# Nanobody mutations against an organic solvent tolerance-like domain

Target, an organic solvent tolerance-like N-terminal domain-containing protein from Gammaproteobacteria: MIKKILSLFLACSLYAGEPDDLVINSDKVNIANNENKVIFSENISIDSGMVLINANKAIYDNDTKIIEITGNPSSLKSLDNKKDFYGSASKIVFYNNEKVHLIGNAKMKYDNMTISSEKIIFSPSSGFIESN

Starting nanobody: QVQLVESGGGLVQPRGSLRLSCAASGFTFFPNLISWYRQAPGKEREMVSTIIDSIKSKNYSDSVKGRFTISRDNAKNTVYLHMNSLKPEDTAVYYCNARDGSLNPWGQGTQVTVSS

The two are predicted to dock like this:
Amino acid sequence: MIKKILSLFLACSLYAGEPDDLVINSDKVNIANNENKVIFSENISIDSGMVLINANKAIYDNDTKIIEITGNPSSLKSLDNKKDFYGSASKIVFYNNEKVHLIGNAKMKYDNMTISSEKIIFSPSSGFIESN
Amino acid sequence: QVQLVESGGGLVQPRGSLRLSCAASGFTFFPNLISWYRQAPGKEREMVSTIIDSIKSKNYSDSVKGRFTISRDNAKNTVYLHMNSLKPEDTAVYYCNARDGSLNPWGQGTQVTVSS
């Protein structure tokens, strides 16, 4: 019961897909020597509760909680069918559900618009998009 | 004053099971990133499993996937390594490690010996 209650406590926090929880899956994980960073390699999947990111490599910074993601290309898509967005770039920097940077041949399709730039700043929570 | 203490090692038969514990003390908060490593005689220390609580990430080396499971009990400030289907190749000293800013503390290790 107590172990199930602890799982239920996490499930009570997780069953609704909490906005602050990130789930990272990969085939391989290494921890960088003398650094507070975790390197995820091969078949990266990052679920933020609002977006799903797929890529080849991710570096998690345990100090800042920022994730630097790279792929050929890295991709990002909405988890909500009502908000249909898709993005791709060589690199994605995930700060949180309010701030994501798409860098390097960045493309974003959102609400019948297509944006291409070297850098796109995107807010999954608000839908705000900025490009240079 | 930060400390990690491993326990639960021992001598076990092949295909047996063991549960290792890593108890943390002296930290302001139970560290977010805790890992198990192992070192066999004459070999380099290698990562076995990592748990990152903030992103609900549990990760395993290829050599232990499907056999080992990492878990965390925040109330007890303890991380566990559940080892099943043990093989002679799993014989090593097992260490836990935490990453907390610039701090990189290690435990003293616990010996796991899988007889042949």

The site lies mostly on β-strands. Binder Leu33 in CDR1 and Ile52 and Ile55 in CDR2 cover a hydrophobic patch of target Leu22, Ile24, Val38, Phe40 and Tyr60, while Arg99 in CDR3 hydrogen-bonds to the target backbone.

All structures are computed models, and the outcomes drawn from them are predictions, not measurements. Numbering is sequential along each chain, and residues belong to the binder unless assigned to the target. Each candidate is compared with its parent, the best design so far, which only an improvement replaces.

## S35D

Predicted binding worsens sharply with S35D. Ser35 in CDR1 only grazes target Ile31, and the candidate cannot be placed reliably. A charge beside this nonpolar side chain is probably costly.

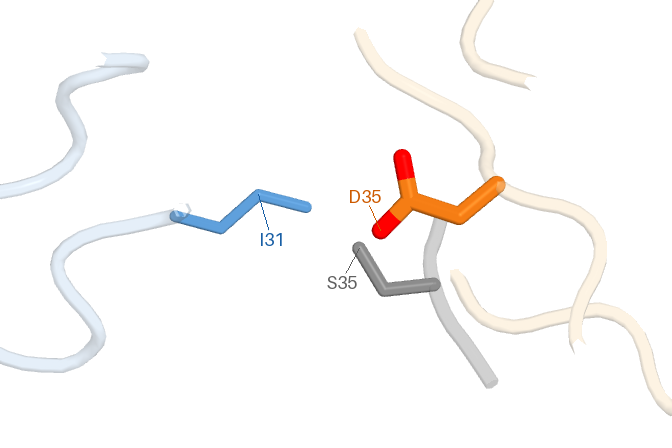
S35D beside target Ile31, with the old side chain gray, the new orange and the target blue. Throughout, dashed lines are the polar contacts of just the one model drawn; some don't hold up in repeat predictions, and the text doesn't count them.

## S35N, S54T and I55L

This variant is predicted to bind more weakly than the parent. Its position is uncertain, as is the fate of the Ser54 hydrogen bond to target Tyr60 and the packing of Ile55. Leucine branches differently and may fit the patch less well, but the three mutations cannot be separated.

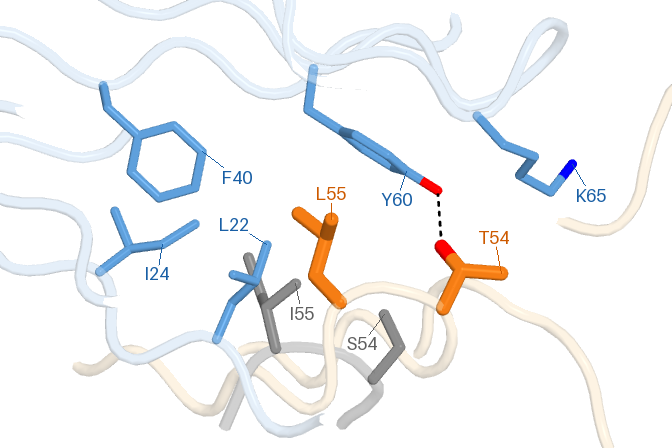
I55L and S54T near target Leu22, Ile24, Phe40 and Tyr60.

## L33G, I52L and I55M

Under these mutations, predicted affinity falls steeply. All three alter residues covering the hydrophobic patch, and no dependable complex emerges. Glycine removes the side chain that meets target Val38 and Asn62, one plausible contributor.

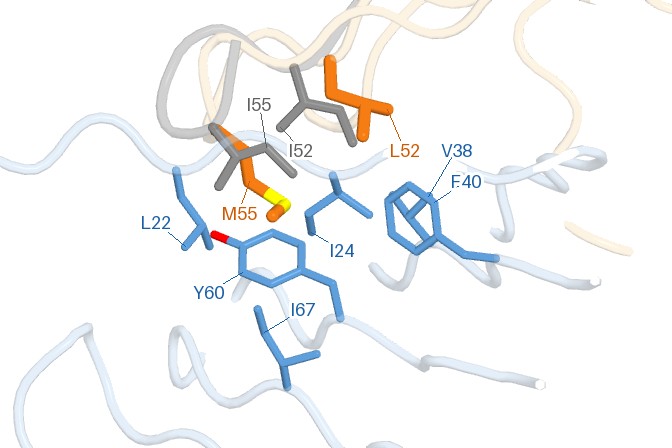
I55M and I52L near target Ile24, Val38, Phe40 and Tyr60.

## I52T, S54G and D100I

Following these mutations, the modelled complex is much less stable, with no settled arrangement. Threonine puts a hydroxyl where Ile52 meets target Val38 and Tyr60, and glycine removes the hydroxyl bonded to that tyrosine. Asp100 only brushes target Asn36, so the CDR2 mutations seem the likelier causes.

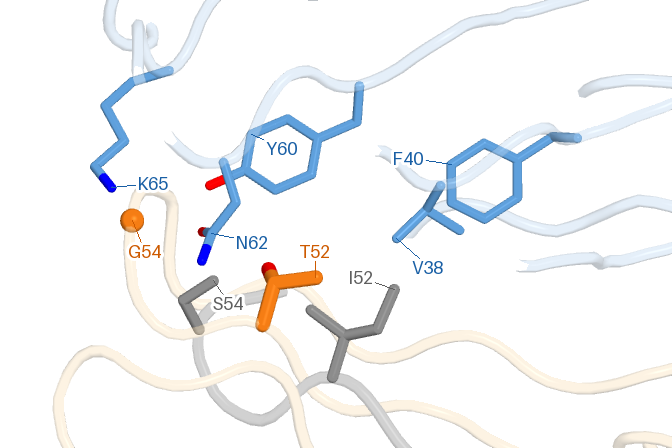
I52T and S54G near target Val38, Phe40 and Tyr60.

## I52G

The predicted effect of I52G is a large decrease in binding. Glycine has no side chain to rest against target Val38 and Tyr60, and the candidate docks unconvincingly. Lost packing and a more flexible CDR2 could both contribute.

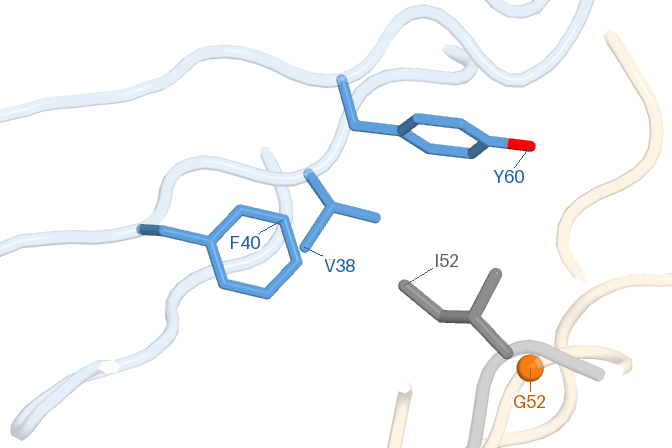
I52G, overlaid on the parent's pose, near target Val38, Phe40 and Tyr60.

## I55V

Swapping in I55V is expected to give a much stronger binder, and this candidate becomes the parent. Val55 keeps contact with target Leu22, Ile24 and Tyr60 and gains a backbone-to-backbone hydrogen bond with target Ile24. Ile52 takes over the contact with target Phe40, while Asn32 loses its bond to target Tyr60. Valine is one carbon smaller but still β-branched, which may let CDR2 approach closely enough to pair with the target strand.

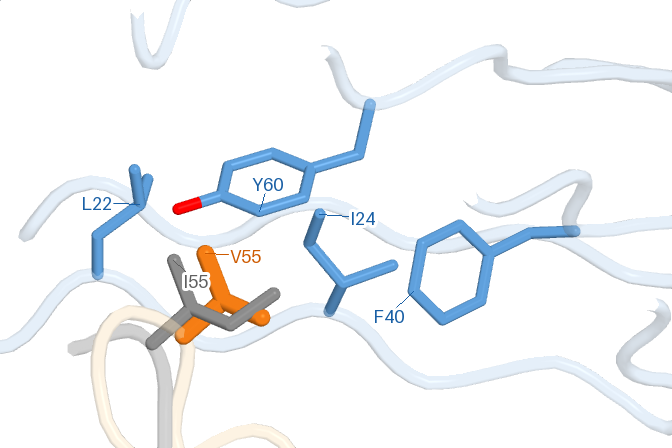
I55V among target Leu22, Ile24, Phe40 and Tyr60.

## L33I, D53E and S57Y

Predicted binding improves with these mutations, and all three carry forward. Whereas Ser57 touches only target Phe40, Tyr57 also lies against target Ile24, Asn25 and Val29 and hydrogen-bonds to target Ser26. Ile33 keeps leucine's partners, and neither residue at 53 makes steady contact. Tyrosine's broad ring and polar tip are thus the likeliest source of the gain, though untested alone. Hydrogen bonds from binder Lys65 to target Asp27 and from Arg99 to target Asn62 are lost.

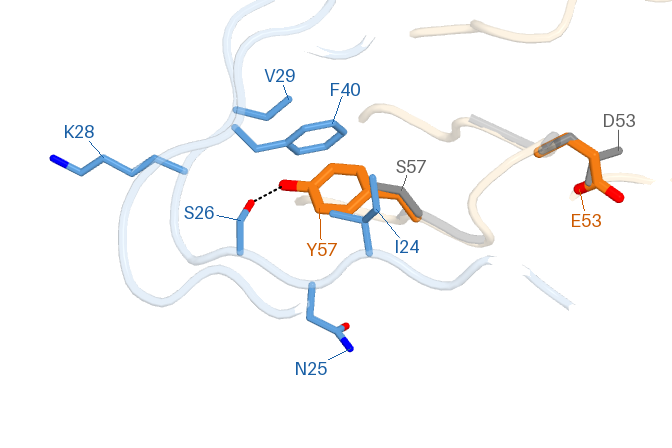
S57Y and D53E with target Ile24, Asn25, Ser26, Val29 and Phe40.

## N59P

The N59P variant is expected to bind far more weakly than the parent. Pro59 still touches target Val29, but Ile33 loses target Val38 and Ile52 loses target Phe40. Proline restricts the backbone and lacks an amide hydrogen, so it may distort the strand supporting CDR2.

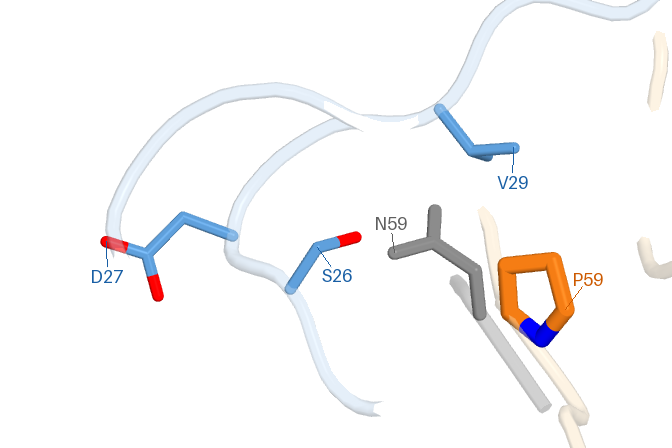
N59P beside target Ser26, Asp27 and Val29.

## I33P, Y57I and R99K

Under these mutations, computed affinity drops greatly, and the binding geometry is unresolved. Proline constrains CDR1, isoleucine lacks the ring and hydroxyl of Tyr57, and lysine may not reproduce the bonds from Arg99 to the backbone of target Ala32 and Asn33. Any could contribute.

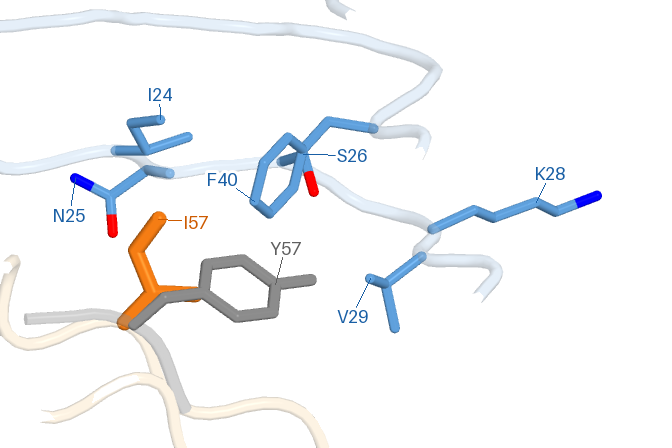
Y57I, overlaid on the parent's pose, near target Ile24, Ser26, Val29 and Phe40.

## N32L, V55Y and Y57Q

Following these mutations, the complex is predicted to be far less stable, and its contacts cannot be trusted. Leucine cannot replace the side-chain polarity of Asn32 near target Asn62, tyrosine may crowd the space Val55 occupies, and glutamine gives up the aromatic surface at 57.

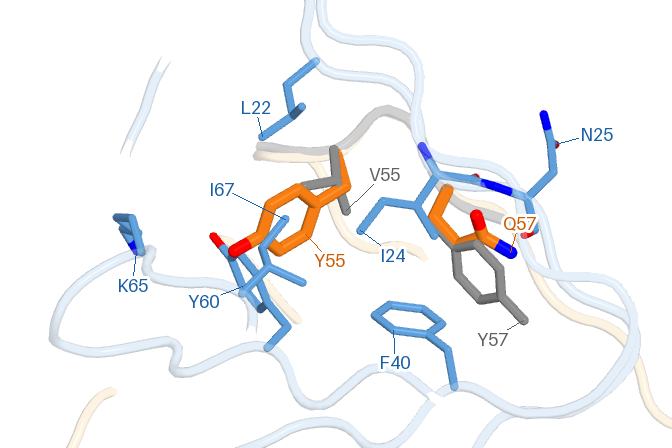
V55Y and Y57Q, overlaid on the parent's pose, near target Leu22, Ile24, Phe40 and Tyr60.

## S54N, V55K and Y57F

The computed result is a large decrease in binding, and the nanobody shifts on the target. Asn54 keeps a bond to target Tyr60, but Lys55 loses the backbone pairing with target Ile24 and bonds instead to target Lys65 and Asn97. Phe57, lacking a hydroxyl, loses target Ser26 and moves toward target Leu22, Ile46 and Ile67. The new contacts apparently fail to compensate.

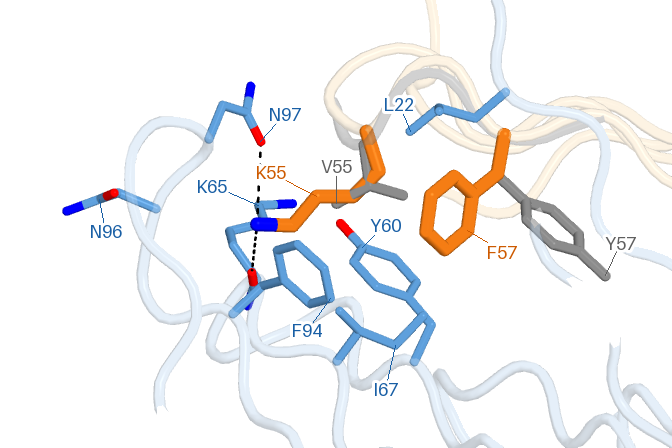
V55K and Y57F, with the parent overlaid on the new pose, near target Tyr60, Lys65, Ile67 and Asn97.

## S54F

Swapping in S54F should leave predicted binding about equal, so the parent stays. Phe54 trades the hydrogen bond to target Tyr60 for packing against target Lys65, while Asn32 regains its bond to that tyrosine. The serine's bond therefore appears replaceable.

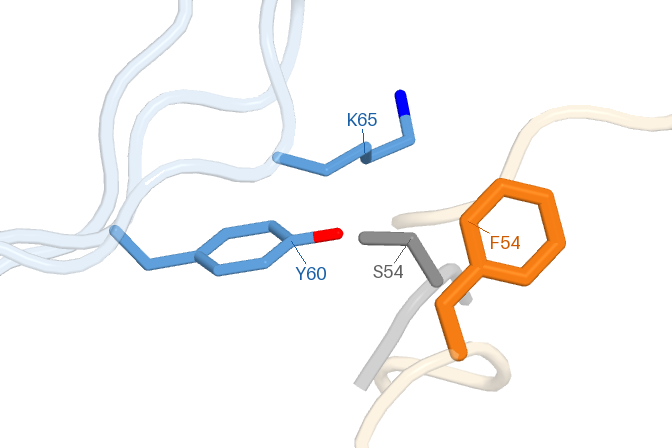
S54F beside target Tyr60 and Lys65.

## K56D

Modelled binding worsens greatly with K56D. Lys56 rests against target Val23, whereas the candidate finds no clear placement. Aspartate is shorter and oppositely charged, so it may both lose packing and repel nearby target Asp21.

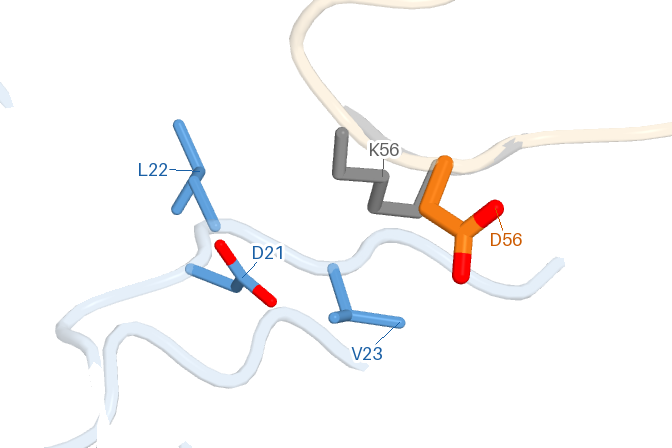
K56D, overlaid on the parent's pose, beside target Asp21, Leu22 and Val23.

## V55F

The V55F variant is expected to bind more weakly than the parent. Phe55 keeps the backbone pairing and adds target Phe40 and Ile67, and new polar contacts include a salt bridge from Asp62 to target Lys28. However, Asn32, Ile33 and Ser54 lose contacts with target Asn62, Val38 and Tyr60, respectively. The larger ring may gain its contacts by displacing its neighbors.

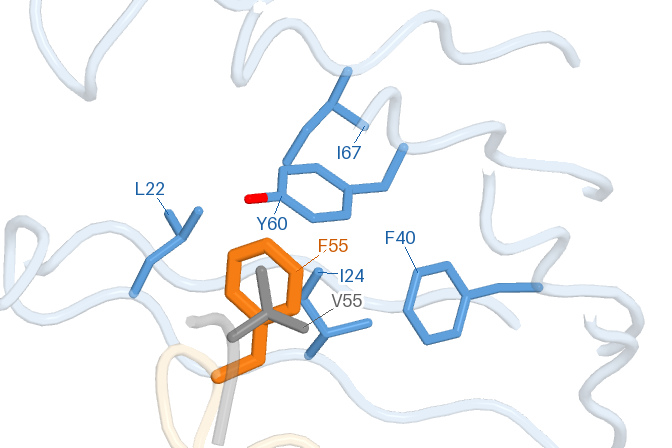
V55F among target Leu22, Ile24, Phe40, Tyr60 and Ile67.

## Y57R

Under Y57R, predicted affinity goes down sharply, and no reliable complex is obtained. A flexible, charged side chain probably suits the nonpolar surface of target Ile24, Val29 and Phe40 much less than tyrosine does.

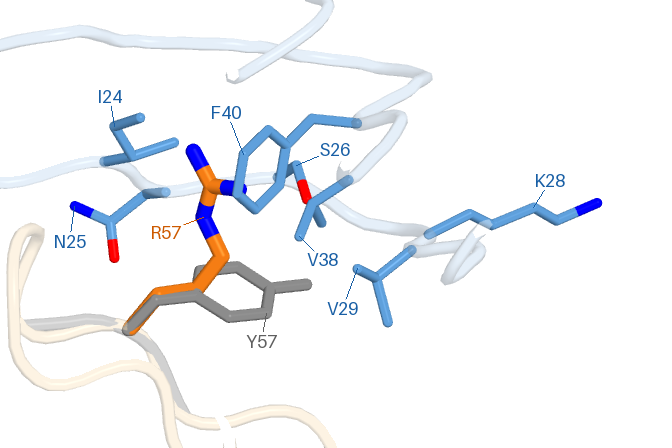
Y57R, overlaid on the parent's pose, near target Ile24, Ser26, Val29 and Phe40.

## N59W and R99Q

Following N59W and R99Q, the modelled complex is more stable, and both carry forward. Trp59 keeps contact with target Val29 and hydrogen-bonds to the backbone of target Asp27, consistent with indole offering both a nonpolar face and a donor. Gln99 gives up target Ile31 and Ala32 but still bonds to the backbone of target Asn33 and nestles against target Asn33 and Asn36. Elsewhere, Ile33 reaches target Ile31, Lys56 reaches target Asp21, and the Gly101 backbone bonds to target Asn36. Either mutation could drive the gain.

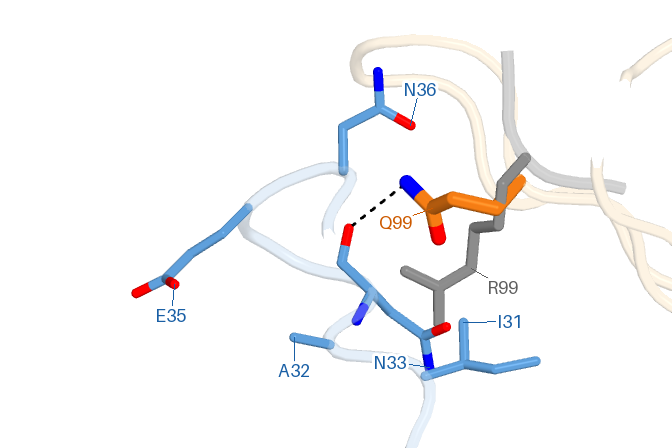
R99Q near target Ile31, Ala32, Asn33 and Asn36.

## S54V and G101H

The predicted change for this pair is a decrease in binding. Val54 loses the hydrogen bond to target Tyr60, which Asn32 picks up, and makes little contact. His101 keeps its backbone bond and adds a bond to target Asp63, but Asn104 loses its bond to target Asn33. Because S54F tolerates losing the same hydroxyl, the contacts do not clearly explain the decline.

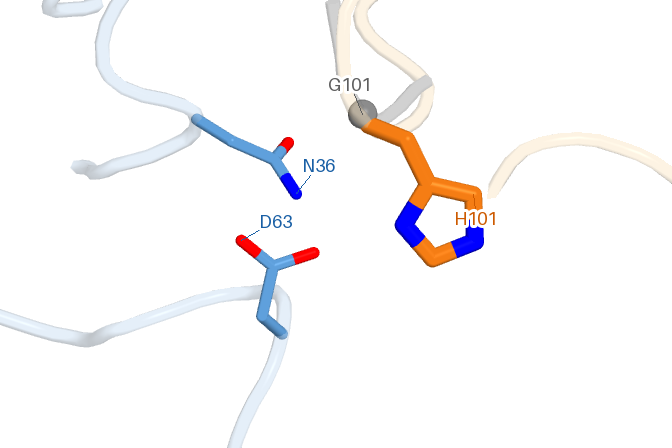
G101H beside target Asn36 and Asp63.

## Y57R, G101K and N104I

Swapping in these mutations is predicted to leave a far weaker binder. The nanobody moves, Arg57 touches only target Leu22 and Ile24, and Val55 loses its backbone pairing. In CDR3, Lys101 and Ile104 lose the bonds to target Asn36 and Asn33. Y57R, damaging alone in an earlier parent, may account for much of this.

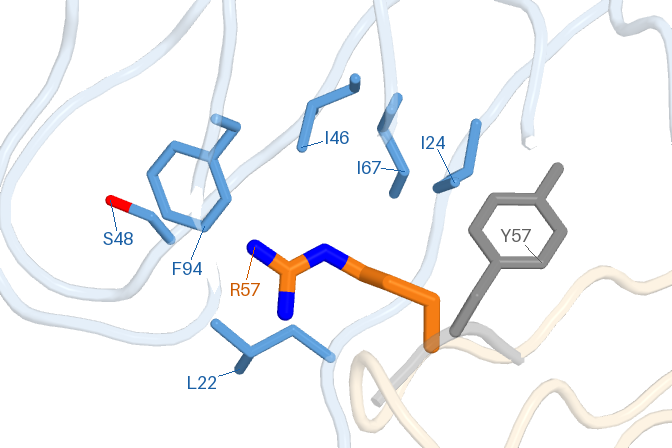
Y57R, with the parent overlaid on the new pose, near target Leu22, Ile24, Ile46 and Ile67.

## The resulting design

The best design carries L33I, D53E, I55V, S57Y, N59W and R99Q. Its interface is modelled with confidence, and it is predicted to bind far better than the starting nanobody.

Final sequence: QVQLVESGGGLVQPRGSLRLSCAASGFTFFPNIISWYRQAPGKEREMVSTIIESVKYKWYSDSVKGRFTISRDNAKNTVYLHMNSLKPEDTAVYYCNAQDGSLNPWGQGTQVTVSS

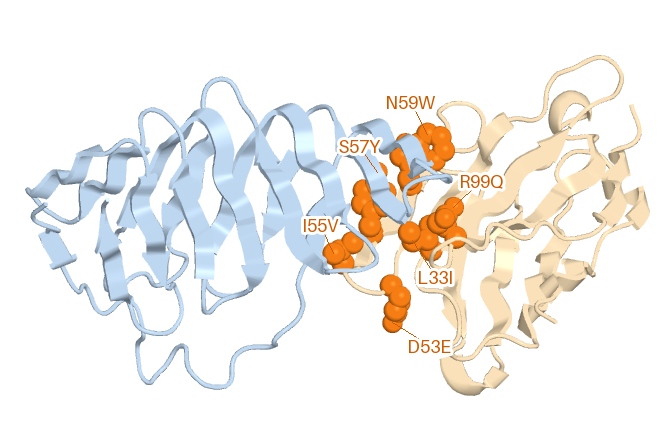
The final complex, with the target pale blue, the binder pale orange and side chains that differ from the start as orange spheres.

The predictions favor an interface carried by CDR2: isoleucine at 52 over target Val38 and Phe40, a compact valine at 55 pairing with the backbone of target Ile24, lysine at 56 beside target Asp21 and Val23, and tyrosine at 57 covering nonpolar surface while bonding to target Ser26. Tryptophan at 59 and glutamine at 99 are favored as a pair. An aliphatic residue at 33 and CDR3 hydrogen bonds to target Asn33 and Asn36 appear to add support, while position 54 accepts serine or phenylalanine.

They disfavor aspartate at 35 or 56, glycine at 52, a bulky ring at 55, arginine at 57 and proline at 59. Extra contacts at one position are no guarantee of improvement when neighboring residues lose theirs.